# Substitutions in a minibinder against GrpE

The target is the nucleotide exchange factor GrpE from *Spirosoma*.

Target sequence: MRPLVDIANQVHALEKKAEKDKQAGSGYNRPLQRIRQALLELGVSYHSPDGERYSETRTDVEASVAGESTDNLTITQVIKPIVTINGQIVQAGIVIVESV

Starting binder sequence: QSMYERLRRKHPAISGMSEEEFLRFLARANGMMNFEKTYQAAKEIGDEDEKEEFKERLGRRLLYENREEFEKYLQ

Predicted structure:
Amino acid sequence: MRPLVDIANQVHALEKKAEKDKQAGSGYNRPLQRIRQALLELGVSYHSPDGERYSETRTDVEASVAGESTDNLTITQVIKPIVTINGQIVQAGIVIVESV
Amino acid sequence: QSMYERLRRKHPAISGMSEEEFLRFLARANGMMNFEKTYQAAKEIGDEDEKEEFKERLGRRLLYENREEFEKYLQ
């Protein structure tokens, strides 16, 4: 379980890099898609909740608030994704939230 | 050039701090809970570019929120 979570964390980080890379069409998009599909076949999925609303009622993330306001919190950074194995959350996402 | 590297070259008060110590200082000034857990999670990112992006975005946000207090500290 832990090694699969570690793989999911690193694939997530590489996907973020590929999306933000100023070098358009990075050579890693197709290999990353294949790795993600292989993880799904092993029963491992992950979700990066960047841009989603945060409230204390959601239990799928552990949040740190950056800023003084706690109104209208939005997830602005995802350090670790939400990882699900065989339909169960095995890692809560680790995120930064901000009032936006 | 990262914000931390620019600031430490400009301000002796910062030059004695590691980047982690600097971010912790900003986080404390901001009242950020869970800094240690969040920073430890970031250290586990294997990709250096993503690790640096996290530190840069966090540092800029925390500095923005505490600009006046930070400037007083540097006086």
């Amino acid at each position: 379980m832990r090694p699969l979570v570690d793989i999911a964390n690193q694939v997530h980080a590489l996907e973020k890099k590929a999306e933000k890379d100023k070098q358009a069409g990075s050579g890693y998009n197709r290999p990353l898609q294949r790795i993600r599909q292989a993880l799904l076949e092993l029963g491992v999925s992950y979700h990066s909740p960047d841009g989603e609303r945060y409230s204390e009622t959601r239990t799928d993330v552990e949040a740190s608030v950056a800023g003084e306001s706690t109104d209208n919190l939005t997830i602005t950074q995802v350090i670790k994704p939400i990882v699900t194995i065989n339909g169960q959350i095995v890692q809560a996402g680790i995120v930064i939230v901000e009032s936006v | 050039q990262s914000m931390y590297e620019r600031l430490r070259r400009k301000h002796p008060a910062i030059s004695g701090m590691s980047e982690e110590e600097f971010l912790r200082f900003l986080a404390r000034a901001n009242g950020m809970m869970n800094f240690e857990k969040t920073y430890q999670a970031a250290k586990e990112i294997g990709d250096e570019d993503e690790k640096e992006e996290f530190k840069e975005r966090l540092g800029r946000r925390l500095l923005y929120e505490n600009r006046e207090e930070f400037e007083k500290y540097l006086q």

All structures and outcomes here come from computational predictions of the binding interface, and none is measured.

## The face against the target's strands

Q: Is Met33→Leu + Phe54→Leu + Glu65→Lys in the starting binder affinity-enhancing, affinity-reducing or affinity-neutral?

A: Affinity-enhancing, by prediction, and this becomes the working design. In binder helix 4, Leu54 keeps the phenylalanine's contact with target Ile96 but not Ile79. The substituted loop residues, 33 and 65, let go of target Ser64 and Gly67. Meanwhile, binder Ile45 reaches target Asn9 and binder Glu50 hydrogen-bonds to target Gln77, which may offset the losses.

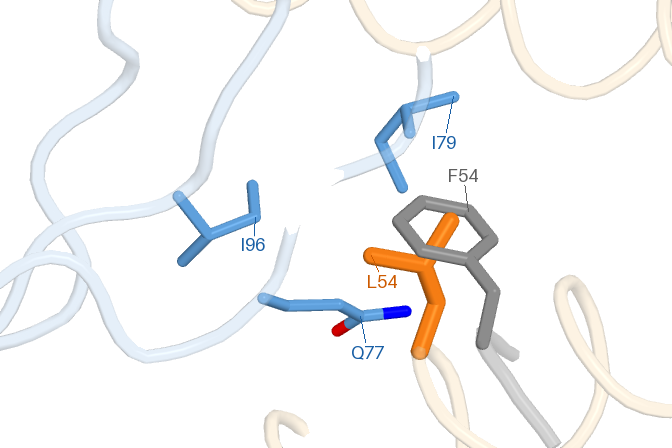
Phe54→Leu beside target Gln77, Ile79 and Ile96, with the old side chain gray, the new one orange and target residues blue. Each close-up shows one of several predicted models, with close polar atoms joined by dashes; only those that persist from model to model count as bonds in the text.

Q: Does Tyr4→Glu + Phe35→Tyr + Thr38→Met + Ile45→Thr outperform the working design at binding?

A: No, it is predicted to underperform badly, and the complex cannot be modelled reliably. In the working design's helix 3, Thr38 hydrogen-bonds to target Ser64 and Ile45 rests against target Asn9 and Lys80. Disturbing these may be costly, but no single substitution can be blamed.

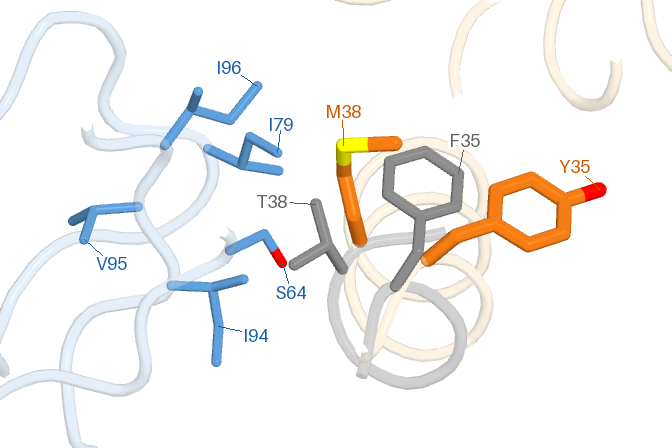
Thr38→Met and Phe35→Tyr, with target Ser64, Ile79 and Ile94 to Ile96.

Q: In which direction does Glu50→Phe shift affinity?

A: Neither; predicted affinity is about unchanged, and the working design stays. This helix 4 position trades a salt bridge to target Lys16 and a hydrogen bond to target Gln77 for ring packing against target Ile79 and Ile96. The hydrophobic gain seems to balance the polar loss.

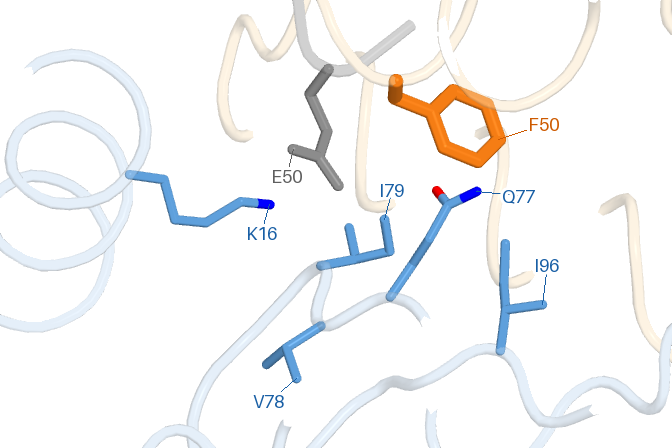
Glu50→Phe, with target Lys16, Gln77, Ile79 and Ile96.

Q: Relative to the working design, does Phe35→Thr make a tighter or a looser binder?

A: Looser, in the prediction. Binder Phe35, in helix 3, only grazes target Ser64. Threonine gains a backbone hydrogen bond there, while binder Glu50 loses its packing against target Gln77. Threonine's poor fit in helices may matter more than these small shifts.

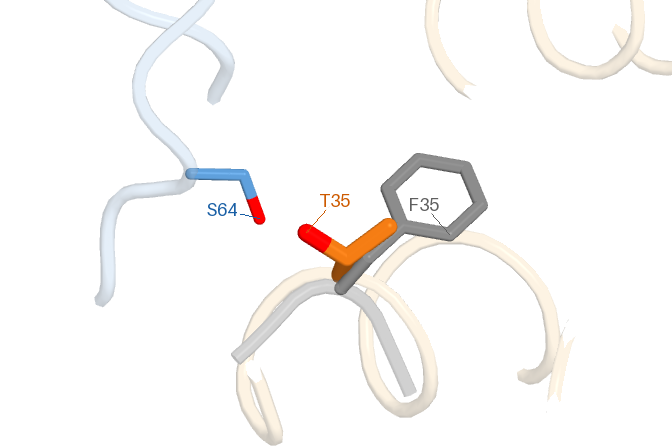
Phe35→Thr beside target Ser64.

## Where the target's helices and strands meet

Q: Is Met32→Asn + Glu44→Ser + Ile45→Gln + Glu50→Ile an upgrade or a downgrade for binding?

A: A large predicted downgrade, with no trustworthy bound structure. The binder gives up the acids that pair with target Lys80 and Lys16. Polar amides also replace binder Met32, which lies against target Ser64 and Val65, and binder Ile45. Any of these losses could contribute.

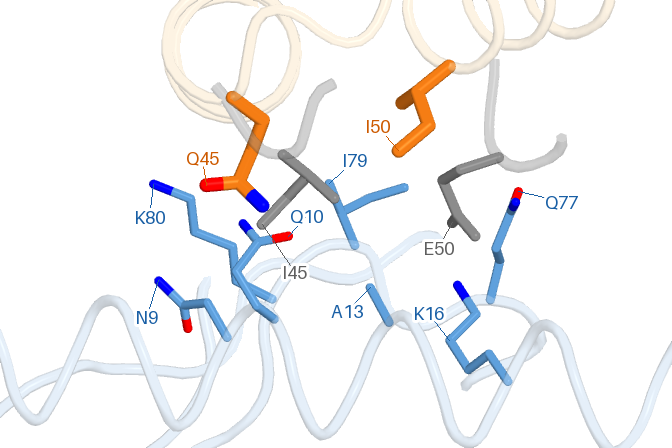
Ile45→Gln and Glu50→Ile, with target Asn9, Lys16, Gln77, Ile79 and Lys80.

Q: Does Glu44→Tyr + Glu50→Met + Leu58→Met count as affinity-enhancing, affinity-reducing or affinity-neutral?

A: Strongly affinity-reducing, as computed, and the binder's placement is uncertain. The same acids disappear, while binder Leu58 starts with only a glancing contact to target Ala66. Since position 50 tolerates phenylalanine, losing the bridge from binder Glu44 to target Lys80 is a plausible but unproven cause.

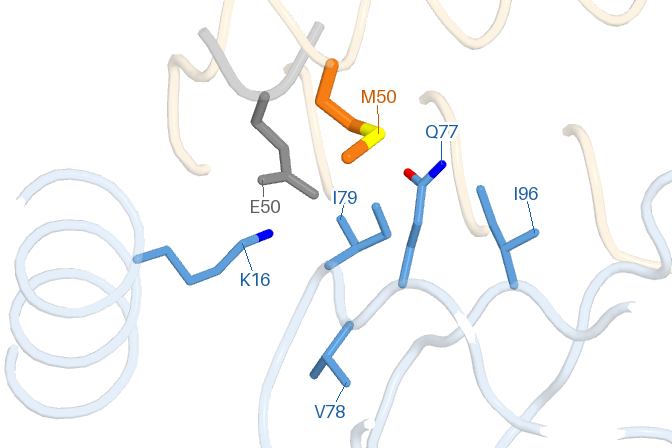
Glu50→Met, with target Lys16, Gln77, Ile79 and Ile96.

Q: Does Thr38→His + Glu50→Phe + Leu54→Phe + Leu58→Met outperform the working design?

A: Yes, by a wide predicted margin, and all four substitutions enter the working design. Where binder Thr38 hydrogen-bonds only to target Ser64, His38 bonds to the backbone of target Glu62, Ser64 and Val95 and nestles against target Ile79 and Ile94. A flat ring with polar nitrogens seems well suited to this mix of exposed backbone and hydrophobic side chains.

In binder helix 4, Phe50 covers target Gln77, Ile79 and Ile96, Phe54 keeps the contact with target Ile96, and Met58 reaches target Ala66 and Glu98. The contacts change most at position 38, but the credit belongs to the set.

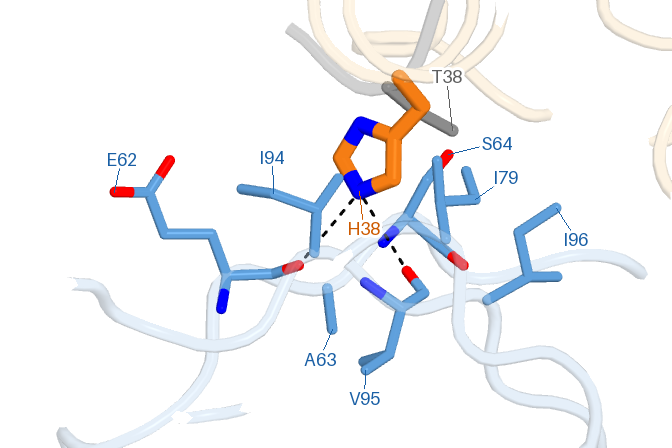
Thr38→His, with target Glu62 to Ser64, Ile79 and Ile94 to Ile96.

Q: Which way does Ile45→Tyr move affinity?

A: Downward; predicted affinity drops sharply. At the end of binder helix 3, Ile45 fits against target Asn9 and Lys80, and its backbone hydrogen-bonds to target Gln10. Tyrosine may be too bulky for this junction, though there is no dependable model of the complex to confirm that.

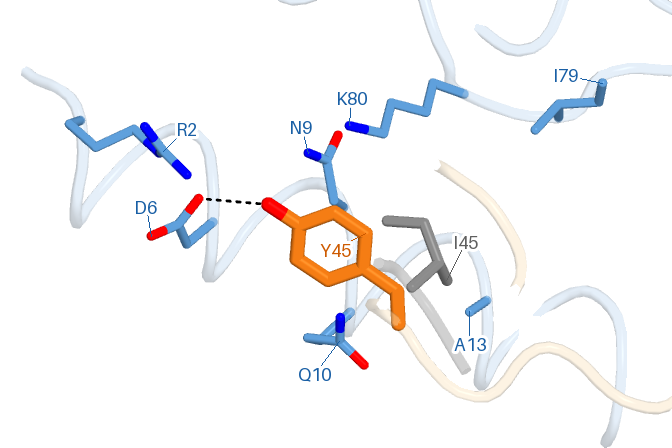
Ile45→Tyr, with target Asn9, Gln10, Ala13, Ile79 and Lys80.

Q: Is the Glu44→Pro design a tighter or a looser binder than the working design?

A: Much looser, as modelled. Binder Glu44 forms salt bridges with target Arg2 and Lys80, despite lying near target Asp6, whereas proline makes no lasting contact. Proline probably also distorts helix 3: binder Lys37 loses its bridge to target Glu62, and binder His38 loses its bonds to the backbone of target Glu62 and Ser64.

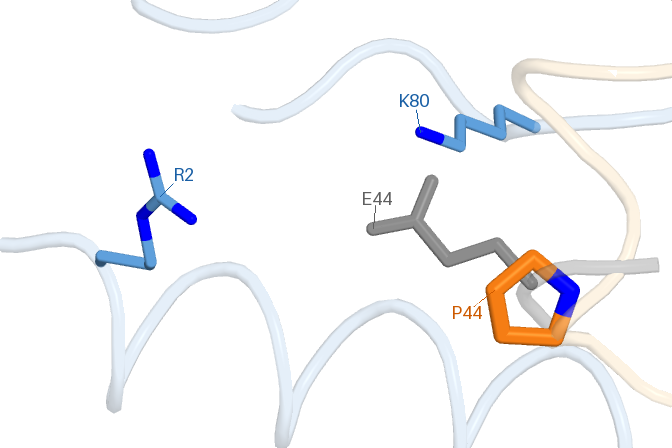
Glu44→Pro beside target Arg2 and Lys80.

## Helices 3 and 4 across the strands

Q: For binding, is Ile14→Leu + His38→Met + Ile45→Thr + Phe50→Glu an upgrade or a downgrade?

A: A steep predicted downgrade, with no reliable docking. Methionine cannot reproduce the hydrogen bonds from binder His38 to the target backbone, and binder positions 45 and 50 both lose hydrophobic surface. Binder Ile14, in a loop without stable target contacts, is a less likely cause.

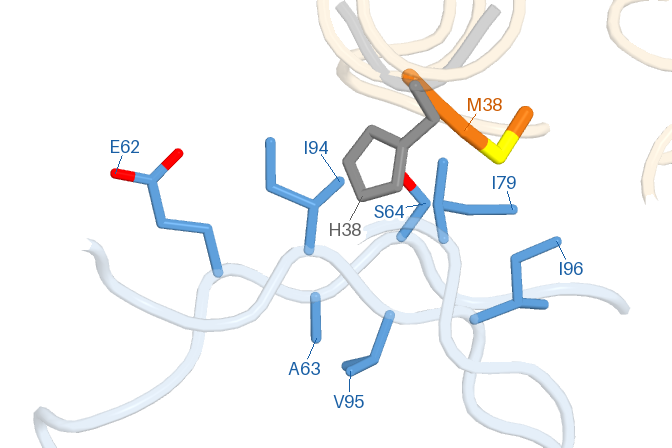
His38→Met, with target Glu62, Ser64, Ile79, Ile94 and Val95.

Q: Is Glu53→Trp + Phe54→Thr + Arg61→Tyr affinity-enhancing, affinity-reducing or affinity-neutral?

A: Heavily affinity-reducing in the prediction, which leaves the bound arrangement unresolved. Binder helix 4 loses the charges that pair Glu53 with target Lys20 and Arg61 with target Glu98, along with a ring that touches target Ile96. Their separate costs cannot be told apart.

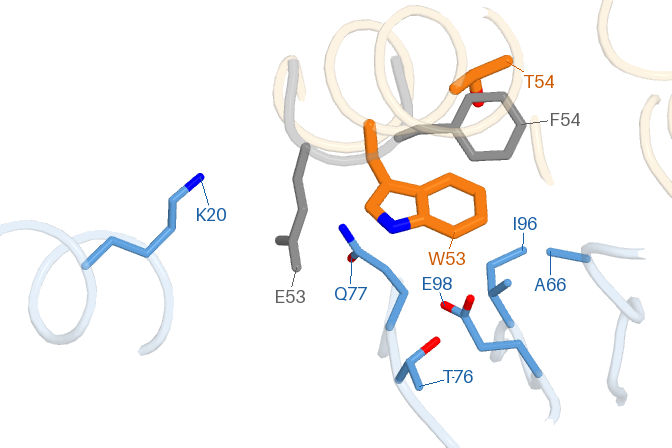
Glu53→Trp and Phe54→Thr, with target Lys20, Gln77, Ile96 and Glu98.

Q: Does His11→Arg + His38→Met + Arg57→Lys outperform the working design?

A: No, it is expected to bind far worse. Binder Met38 touches target Ile96 but makes none of the histidine's hydrogen bonds. Binder Lys57 keeps the bridge to target Glu98 while losing the arginine's packing against target Gln77, and binder position 11 stays unengaged. Losing His38 is the likeliest cause, although it is not tested alone.

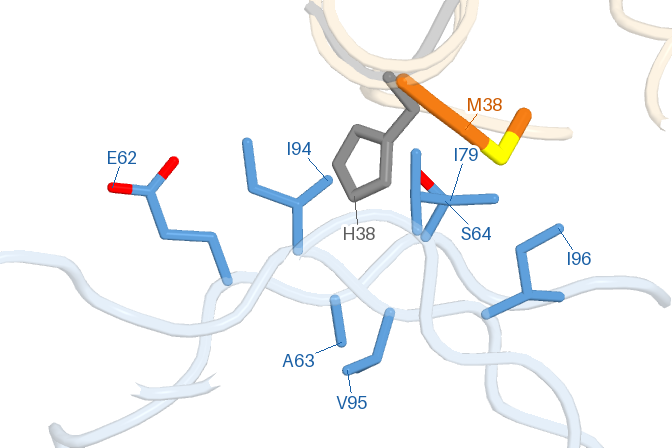
His38→Met, with target Glu62, Ser64, Val95 and Ile96.

Q: In which direction does Ile45→Gln + Phe50→Glu + Arg57→Lys shift affinity?

A: Far downward, by prediction, with no credible bound model. Polar side chains replace binder Ile45, against target Asn9 and Lys80, and binder Phe50, over target Ile79 and Ile96. Glu50 does about as well as phenylalanine in an earlier design, so its return may not be the main problem.

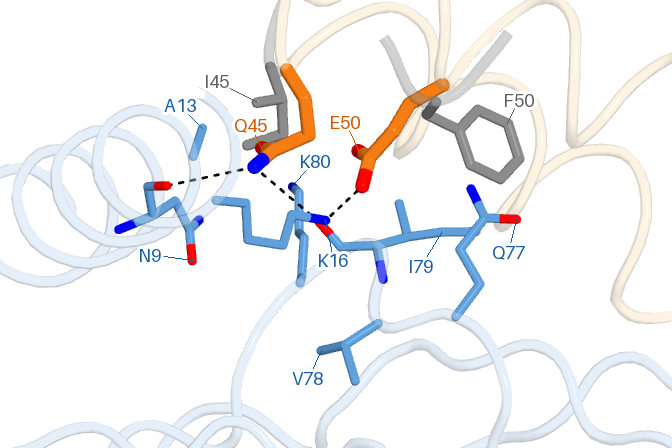
Ile45→Gln and Phe50→Glu, with target Asn9, Lys16, Gln77, Ile79 and Lys80.

## The binder's loops and helix 3

Q: Does Lys65→Glu give a tighter or a looser binder than the working design?

A: Tighter, as predicted, and it is carried into the working design. Neither residue holds a target contact from this loop after helix 4, so the effect appears indirect. Binder Met32 gains packing with target Ser64 and binder His38 with target Ile96, and the backbone of binder Phe50 bonds to target Gln77. Against that, binder Phe54 leaves target Ile96 and binder Arg61 leaves target Glu98.

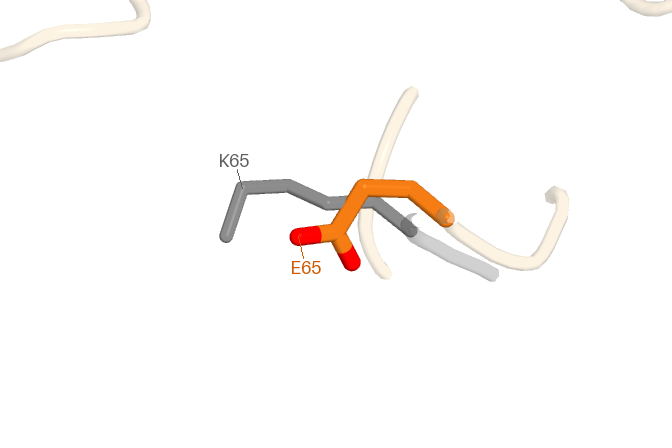
Lys65→Glu, with no target residue close enough to draw.

Q: Is Ala41→Leu an upgrade or a downgrade for binding?

A: A major predicted downgrade, and the binder cannot be placed with confidence. Binder Ala41, in helix 3, sits against target Lys80. If a methyl group already fills that space, leucine would probably push the helix away.

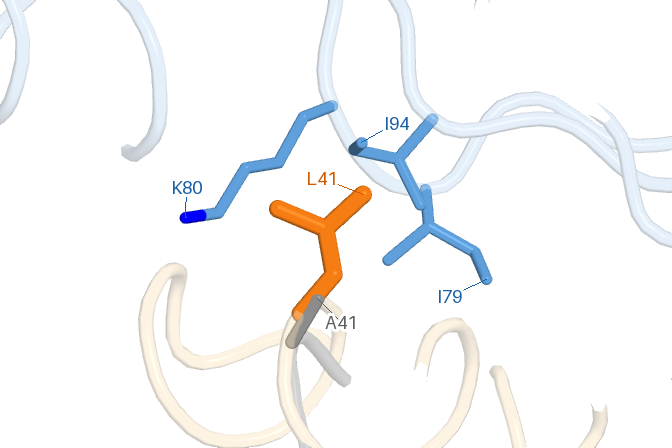
Ala41→Leu laid onto the earlier design's pose, with target Ile79, Lys80 and Ile94.

Q: Does Asn34→His + Ala42→Ile + Phe54→His enhance affinity, reduce it or leave it unchanged?

A: It greatly reduces computed affinity, and no convincing complex emerges. Binder Asn34, in the loop before helix 3, hydrogen-bonds to target Ser64 and the backbone of target Ala63, a geometry histidine may not match. Binder Ala42 and Phe54 only brush target Ile79 and Gln77, but their replacements could disturb the fold.

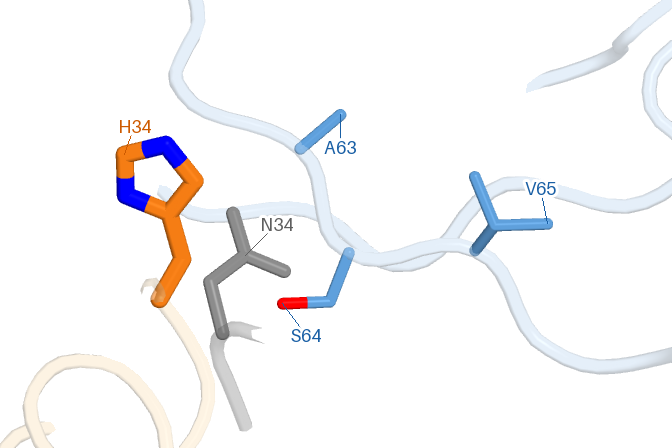
Asn34→His beside target Ala63, Ser64 and Val65.

Q: Does Phe35→Tyr outperform the working design at binding?

A: No, it is predicted to fall far short. Either ring only skims target Ser64. Binder Met32 loses its packing there and binder Phe50 its backbone bond to target Gln77, while binder Phe54 regains target Ile96. These modest changes do not explain so large a drop.

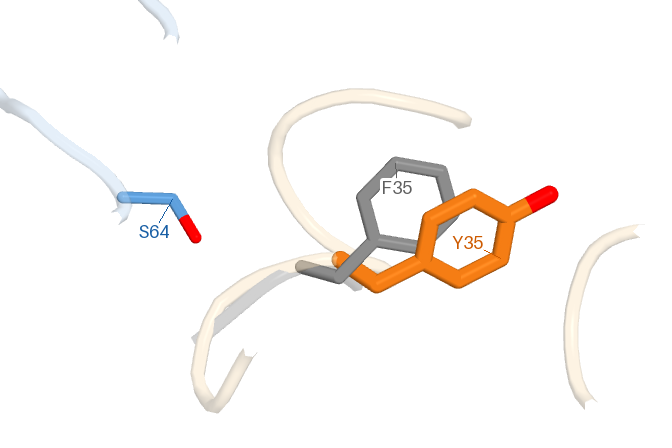
Phe35→Tyr beside target Ser64.

Q: Which way does Lys37→Glu + Ile45→Thr + Asp49→Asn move affinity?

A: Downward; modelled affinity falls steeply. Reversing the charge of binder Lys37 removes its bridge to target Glu62. Binder Thr45 retains target Gln10 and Lys80 but no longer reaches target Asn9 or Ile79. Binder Asn49 touches target Lys17 and Lys20 but lacks the aspartate's salt bridge to Lys17. Lost charge pairing and thinner packing probably add up.

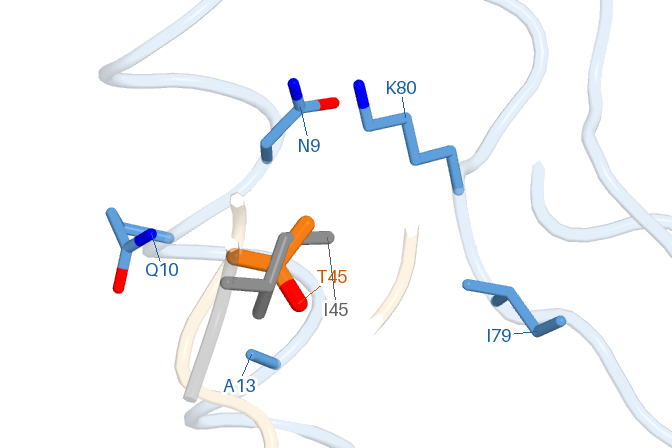
Ile45→Thr, with target Asn9, Gln10, Ala13, Ile79 and Lys80.

## The whole interface

The best design carries Met33→Leu + Thr38→His + Glu50→Phe + Leu58→Met, with positions 54 and 65 back at their starting residues. It is predicted to bind far better than the start, and its interface is modelled with confidence.

Final binder sequence: QSMYERLRRKHPAISGMSEEEFLRFLARANGMLNFEKHYQAAKEIGDEDFKEEFKERMGRRLLYENREEFEKYLQ

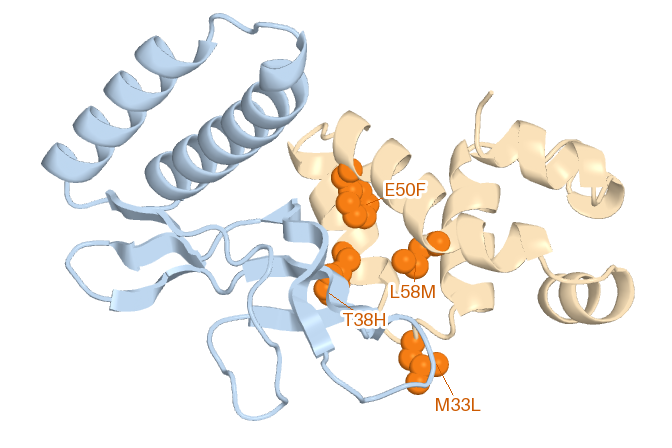
The final complex, with the target pale blue, the binder pale orange and side chains that differ from the start as orange spheres.

The predictions favor a binder that both hydrogen-bonds to the target's strands and covers their isoleucines. Binder His38 does both, with Asn34 bonding nearby. It succeeds together with binder Phe50 over target Ile79 and Ile96, Phe54, and Met58 against target Ala66, although Phe50 alone is neutral.

Along binder helix 3, the predictions favor phenylalanine at 35, a small residue at 41 and isoleucine at 45. Around this core they favor complementary charges: binder Lys37 and Arg57 facing target Glu62 and Glu98, binder Glu44 facing target Arg2 and Lys80, and binder Asp47 and Asp49 facing target Lys16 and Lys17. At binder position 65, glutamate is preferred to lysine despite making no stable contact.

The clearest things to avoid in the binder are leucine at 41, tyrosine at 45, proline at 44, and threonine or tyrosine at 35, each predicted to weaken binding alone. Methionine at 38 and threonine or glutamine at 45 also look unfavorable, though they appear only alongside other substitutions.